# A minibinder against a hydrogenase maturation protease

A phenylalanine, next to a leucine at the end of a helix, marks a largely hydrophobic site on the hydrogenase maturation protease of Prochlorothrix hollandica. The binder is a helical miniprotein of 63 residues.

Target sequence: MGKTLGKTLIIGYGNTLRQDDGVGYGMAETVAEWGLPGVTCRSVHQLTPDLALLLVEVEQVIFIDVFRWQGEPGDRPSYRVEPVAVGGTRNPVGHSCNPRSILALGRSLFGATCTATWLLIPGQDFGFGETLSPLTIAAQAEALAYLNAILIPDAPS

Starting binder: MTLEEQALRALAKKVIEEHADGNPRAVFRQKLSKGTYAKDPELLEEAFDIFDEALEEYRRANQ

Computed backbone of the complex, before any changes:
């Protein structure tokens, strides 16, 4: 059981018809196949407000998304892990549904107390298609190893 | 419809479907009890207007 004394929610999102934009969706499907107790996964093409209902039942939520890689030659792109904070300096909860708005809804409507984390995968290609670029495939593999490490800890027997 | 109203409608539909044989209104209130809506009578009234609308839709569909 290790660090996951409670339940974890994985929400992977993105448009699977736009090449690297589908990586979050696909990663959530992959983690679901691991069949981990205490881990619930959702793969969606876009975030919707009803996802806030799920936050009440978990101790943490991990949102998996892509970011557009614009790095310099010689930089090595990798995944990023960033906290999702409610009510930053500007309130992004307006007319768009994003991880911050979903966290805010869960807290305000339902009293959710989970932590929220953004797992961001670098993307290069965003044209029409279902194929991930080699850059995104490599970063996805590293991010999946990270998820495996934090979701399947060495538990005391 | 605002993001809040969409989330409340989704909760109402889920609760009604799961507790049709019991007291879905009480379950809906309980689900809101830890949030800010439970502390504001006007917001709570709006949430129950949404619940009542969803309940009427359910009853028409399941005569």
């Amino acid at each position: 059981m290790g660090k996951t004394l409670g339940k974890t929610l994985i929400i992977g999102y993105g448009n699977t018809l736009r090449q690297d934009d589908g990586v979050g969706y696909g990663m959530a499907e992959t983690v679901a196949e691991w069949g981990l107790p205490g881990v619930t996964c959702r793969s969606v093409h876009q975030l919707t407000p009803d996802l806030a209902l799920l936050l009440v039942e978990v101790e943490q939520v991990i949102f998996i998304d892509v970011f557009r890689w614009q790095g310099e030659p010689g930089d090595r792109p990798s995944y990023r892990v960033e906290p999702v904070a409610v009510g930053g300096t500007r309130n992004p909860v307006g007319h768009s549904c994003n991880p911050r708005s979903i966290l805010a809804l869960g807290r305000s409507l339902f009293g959710a107390t989970c932590t929220a984390t953004w797992l961001l995968i670098p993307g290069q290609d965003f044209g029409f298609g279902e194929t991930l670029s080699p850059l995104t495939i490599a970063a996805q593999a590293e991010a999946l190893a990270y998820l495996n490490a934090i979701l399947i800890p060495d538990a005391p027997s | 419809m605002t993001l809040e109203e969409q989330a409340l409608r989704a909760l109402a539909k889920k609760v009604i479907e799961e507790h049709a044989d019991g007291n879905p209104r009480a379950v809906f209130r309980q689900k809101l009890s830890k949030g800010t809506y439970a502390k504001d009578p006007e917001l709570l009234e709006e949430a129950f207007d949404i619940f009542d609308e969803a309940l009427e839709e359910y009853r028409r569909a399941n005569q």

All structures are computed, and each change in binding reflects how a predictive model rates the variant's interface, with nothing measured.

At the start, the binder's first helix lies against target P49, D50, L53, C97, L105, L109 and F110. Its second helix also reaches F110, and the following loop meets S108 and L109. Each mutation is made in the parent sequence, the best design so far, and compared with it.

## Trial 1: E17R

E17R leaves predicted binding about the same. Neither glutamate nor arginine makes a lasting target contact from this spot on helix 1, which probably explains why reversing the charge matters so little. The parent sequence stays.

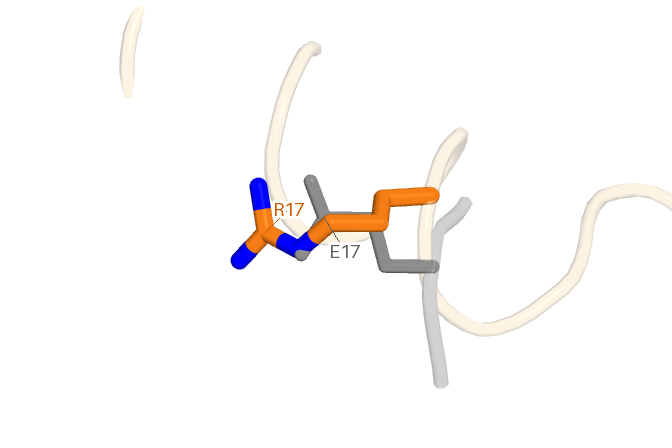
E17R, with no target residue near enough to draw; close-ups show the old side chain gray, the new one orange and target residues blue. These views use one predicted model apiece and draw its polar contacts as dashes; the text counts only contacts that most of the models share.

## Trial 2: K34I

With K34I, the binder is far less likely to bind, by the model. K34, in helix 2, only grazes target F110 and G111, yet the variant has no reliable placement on the target. Such faint contacts do not explain the loss, though β-branched isoleucine may suit this helix end poorly. K34 stays.

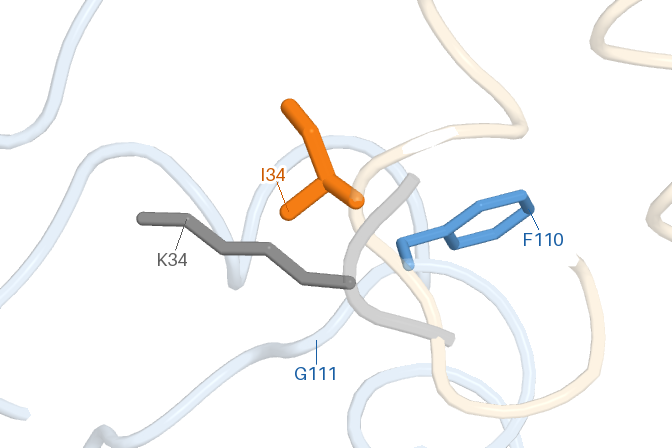
K34I with target F110 and G111.

## Trial 3: A7D

A7D makes predicted binding much weaker. The small A7 of helix 1 rests on target P49, and with aspartate the model cannot settle on a complex. A carboxylate here would probably lose its water against a nonpolar surface without gaining a partner. The mutation is dropped.

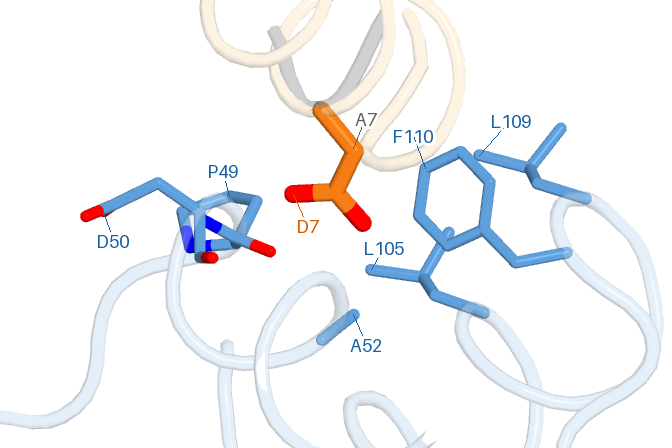
A7D, laid onto the parent sequence's pose, with target residues including P49, D50, L105 and F110.

## Trial 4: D21N

The predicted effect of D21N is neutral. This binder loop position has no steady contact with the target as either acid or amide, so D21 remains.

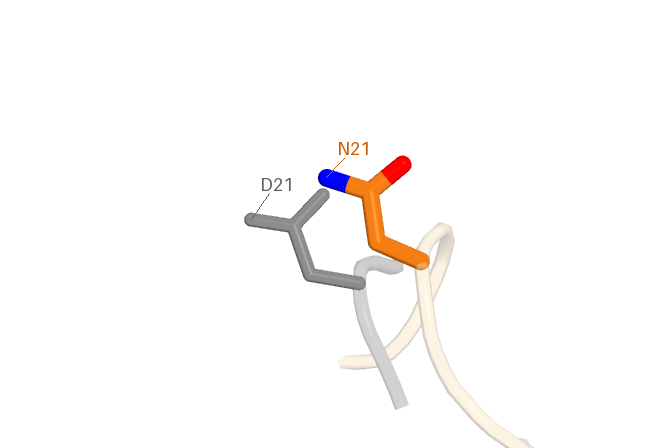
D21N, with no target residue close enough to show.

## Trial 5: L8K

The modelled interface deteriorates sharply with L8K. L8 in helix 1 lies against target L109, while the lysine variant yields no dependable binding geometry. Putting a charge into this leucine pairing probably disrupts the hydrophobic contact. L8 is retained.

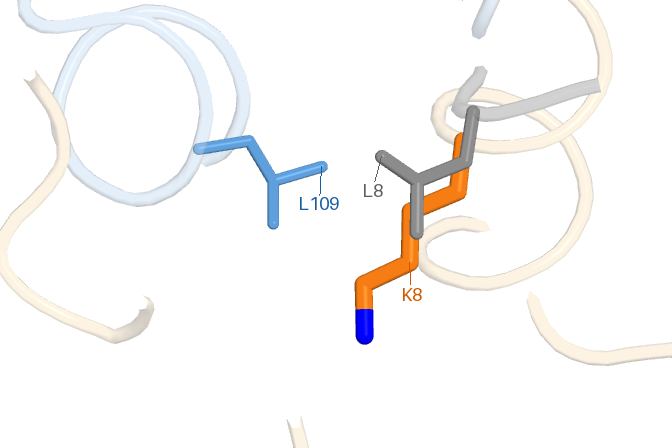
L8K with target L109.

## Trial 6: K31M

K31M weakens the modelled interaction. K31 in helix 2 brushes target L109 and F110, and methionine does the same while also skimming L53. The more hydrophobic side chain finds no firm packing, but the contacts do not show why it fares worse. K31 stays.

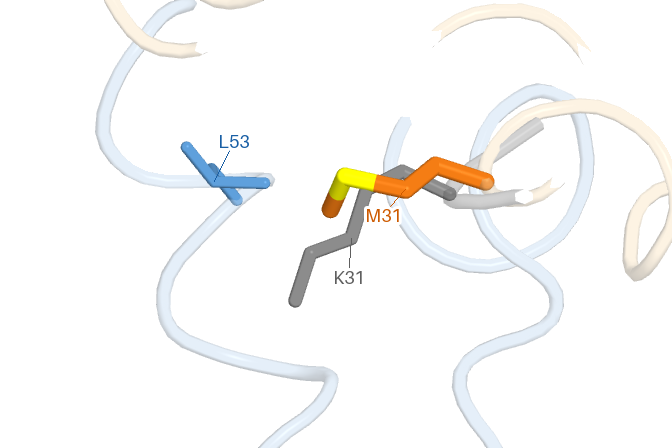
K31M with target L53.

## Trial 7: L3T

Predicted binding is weaker with L3T. Near the start of helix 1, L3 spans target P49, C97 and L105. Threonine keeps P49 and L105 but loses C97, suggesting that the shorter, more polar side chain underfills this patch. The parent sequence is unchanged.

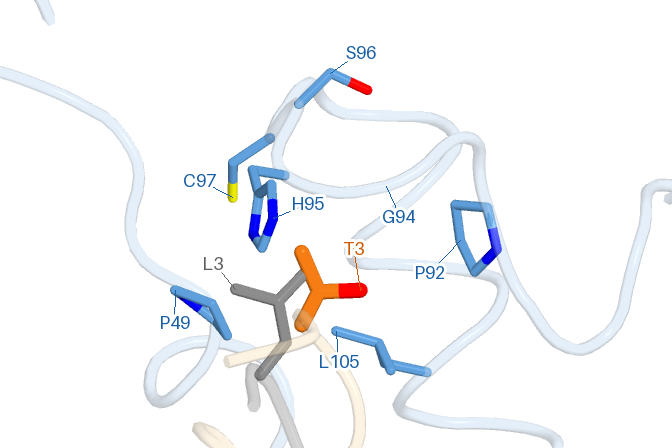
L3T with target residues including P49, C97 and L105.

## Trial 8: L32F

L32F has a strongly negative predicted effect. L32 in helix 2 sits against target F110, and the phenylalanine variant cannot be placed with confidence. Both side chains are hydrophobic, so the likely problem is fitting a larger, rigid ring into a leucine's space. L32 is kept.

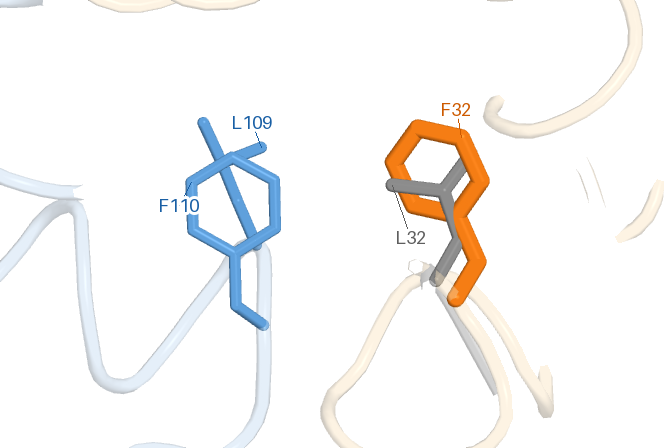
L32F with target L109 and F110.

## Trial 9: T36D

With T36D, the modelled interaction gets stronger. In the loop after helix 2, T36 hydrogen-bonds to the backbone of target S108 through both its main chain and its side chain. Aspartate keeps the main-chain bond and replaces the other with packing against S108. This exchange does not obviously explain the gain, although aspartate often suits turns and may steady the loop. T36D enters the parent sequence.

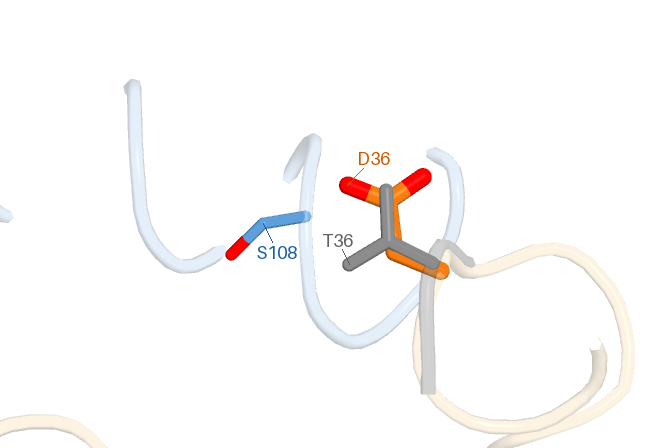
T36D with target S108.

## Trial 10: Y37R

Y37R makes the design more likely to bind, by the model. Y37, in the same loop, leans on target L109, whereas arginine only grazes S108 and L109. In helix 1, binder E4 picks up L109 and binder L3 loses L105. The benefit may come from this rearrangement, since the arginine's own contacts hardly account for it. Y37R is carried forward with T36D.

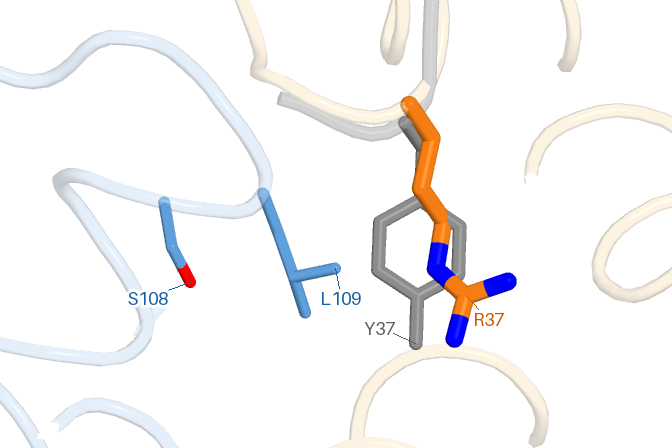
Y37R with target S108 and L109.

## Trial 11: L3F

L3F has a negative predicted effect. Binder L3 now contacts target P49 and C97, and phenylalanine adds S96 and L105, so broader contact does not ensure a better fit. With threonine also unfavorable, the position seems to prefer leucine's intermediate size and flexible shape. L3 stays.

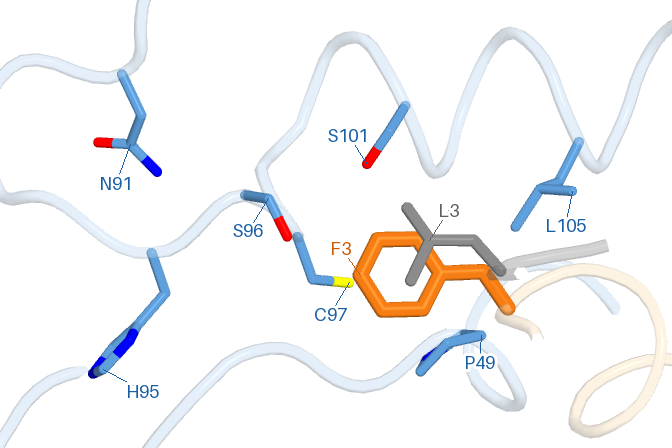
L3F with target residues including P49, S96, C97 and L105.

## Trial 12: E4R

The modelled interaction holds about level with E4R. E4 in helix 1 lies against target L105 and L109, and arginine keeps only L109. Binder A7 gains L105 and F110, while binder D36 loses its packing on S108 and gains a backbone hydrogen bond with R107. These shifts may offset one another, and either charge appears tolerable. E4 is retained.

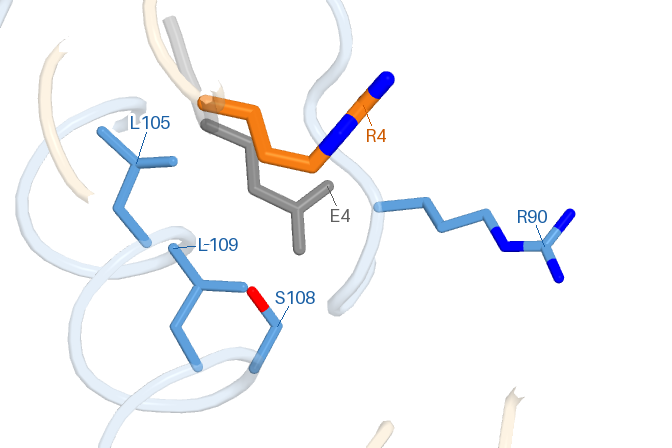
E4R with target R90, L105, S108 and L109.

## Trial 13: A10R

By the model, A10R leaves the binder less likely to bind. A10 in helix 1 rests on target D50, and arginine keeps that contact and adds a salt bridge. The ion pair may not repay the cost of desolvating and immobilizing a long side chain. Alanine stays.

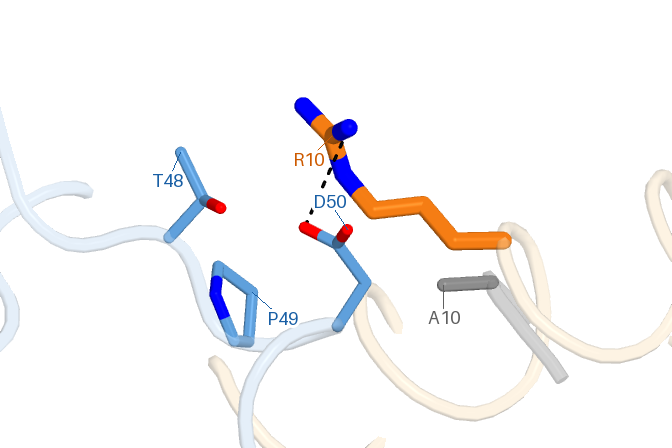
A10R with target T48, P49 and D50.

## Trial 14: L43F

The modelled interface improves with L43F. L43 in helix 3 has no consistent target contact, but phenylalanine reaches L109. Binder R37 also settles against S108 and L109 and forms a backbone hydrogen bond with S108, while binder E4 loses L105 and binder D36 loses its packing on S108. The ring plausibly extends the hydrophobic cover over L109 and helps seat the loop. L43F joins the parent sequence.

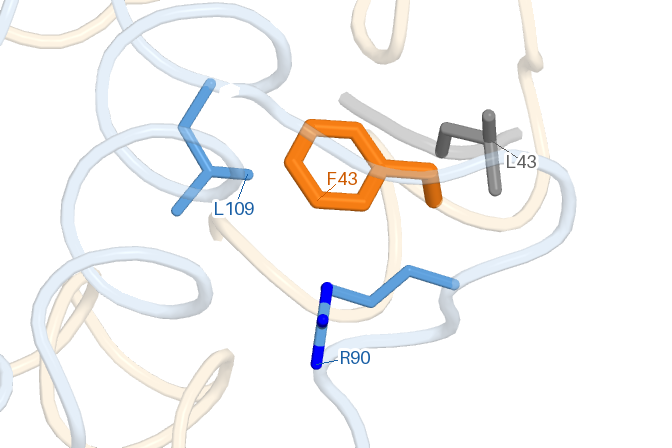
L43F with target R90 and L109.

## Trial 15: E45R

E45R produces no appreciable change in predicted binding. Although close to F43 on helix 3, this position makes no sustained target contact with either charge. The mutation is not kept.

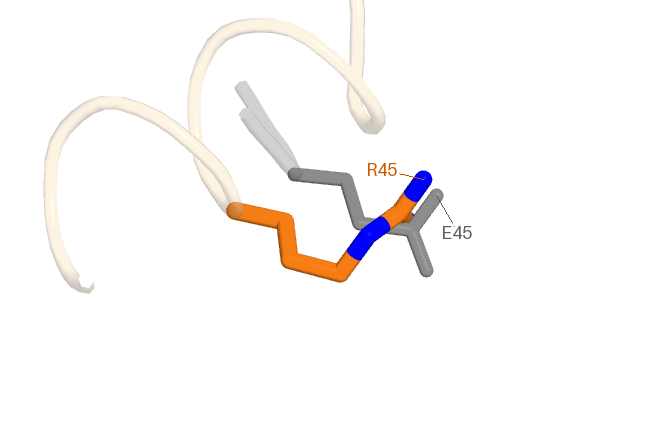
E45R, with no target residue within drawing range.

## Trial 16: E4P

Predicted binding is far weaker with E4P. Binder E4 contacts target L109, while proline meets L105 instead. Binder L3 regains L105 and D36 packs against S108 again, but R37 loses its packing on both S108 and L109. Since arginine is tolerated here, proline's short, rigid ring is the likelier cause than the lost negative charge, perhaps by shifting how helix 1 sits. E4 remains.

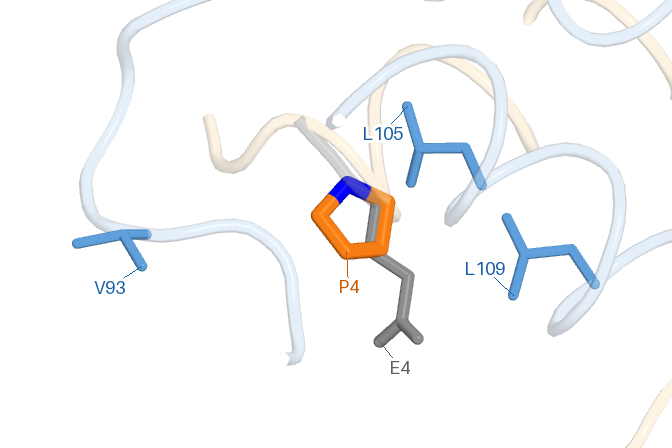
E4P with target V93, L105 and L109.

## Trial 17: G35S

G35S makes the modelled interaction weaker. Binder loop residue G35 lightly skirts the target from R107 to G111. Serine hydrogen-bonds to the S108 backbone and packs against L109, but binder D36 and R37 both lose their backbone bonds to S108, and binder L3 loses a contact with H95. Glycine probably allows the close approach or backbone shape that those bonds need, and it is kept.

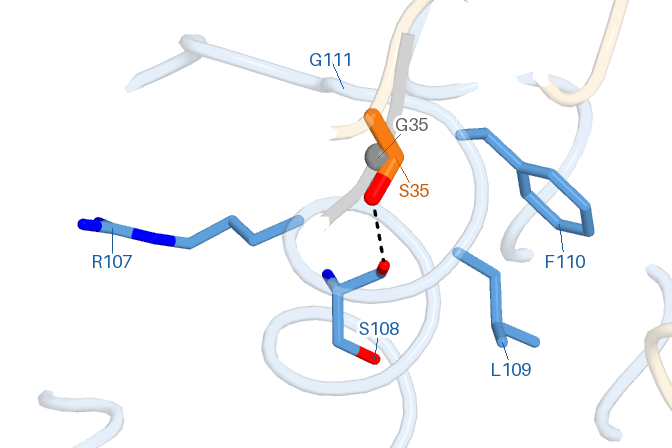
G35S with target R107, S108, L109, F110 and G111.

## The final design

The best design carries T36D, Y37R and L43F. Its predicted binding is much stronger than that of the starting binder, and its interface is modelled with confidence.

Final binder: MTLEEQALRALAKKVIEEHADGNPRAVFRQKLSKGDRAKDPEFLEEAFDIFDEALEEYRRANQ

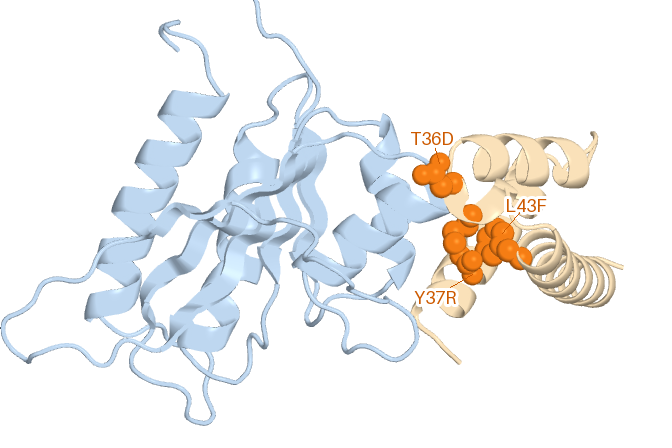
The final complex, with the target pale blue, the binder pale orange and side chains that differ from the start as orange spheres.

## What this target wants

The predictions favor closely fitted hydrophobic cover for target L109 and F110. Binder L8 and F43 meet L109, helped by E4 and R37, while A7, L11 and L32 meet F110. Along helix 1, L3, Q6 and A7 cover target P49, A10 rests on D50, and L11 reaches L53. Leucine is preferred to the alternatives tried at binder positions 3, 8 and 32, alanine at 7 and 10, and an aromatic ring at 43. Q6 and L11 are untested.

The polar anchor is the backbone of target S108, bonded by the main chain of binder D36 and R37. The model favors that pair, preceded by glycine at 35.

The changes to avoid, by these predictions, are a charge at binder position 7 or 8, extra bulk at 3, 10, 32 or 35, threonine at 3, proline at 4, and hydrophobic replacements for K31 or K34. The charge changes tried at 4, 17, 21 and 45 make little difference. An added salt bridge or hydrogen bond does not by itself strengthen predicted binding, and is best judged alongside what happens to the surrounding contacts.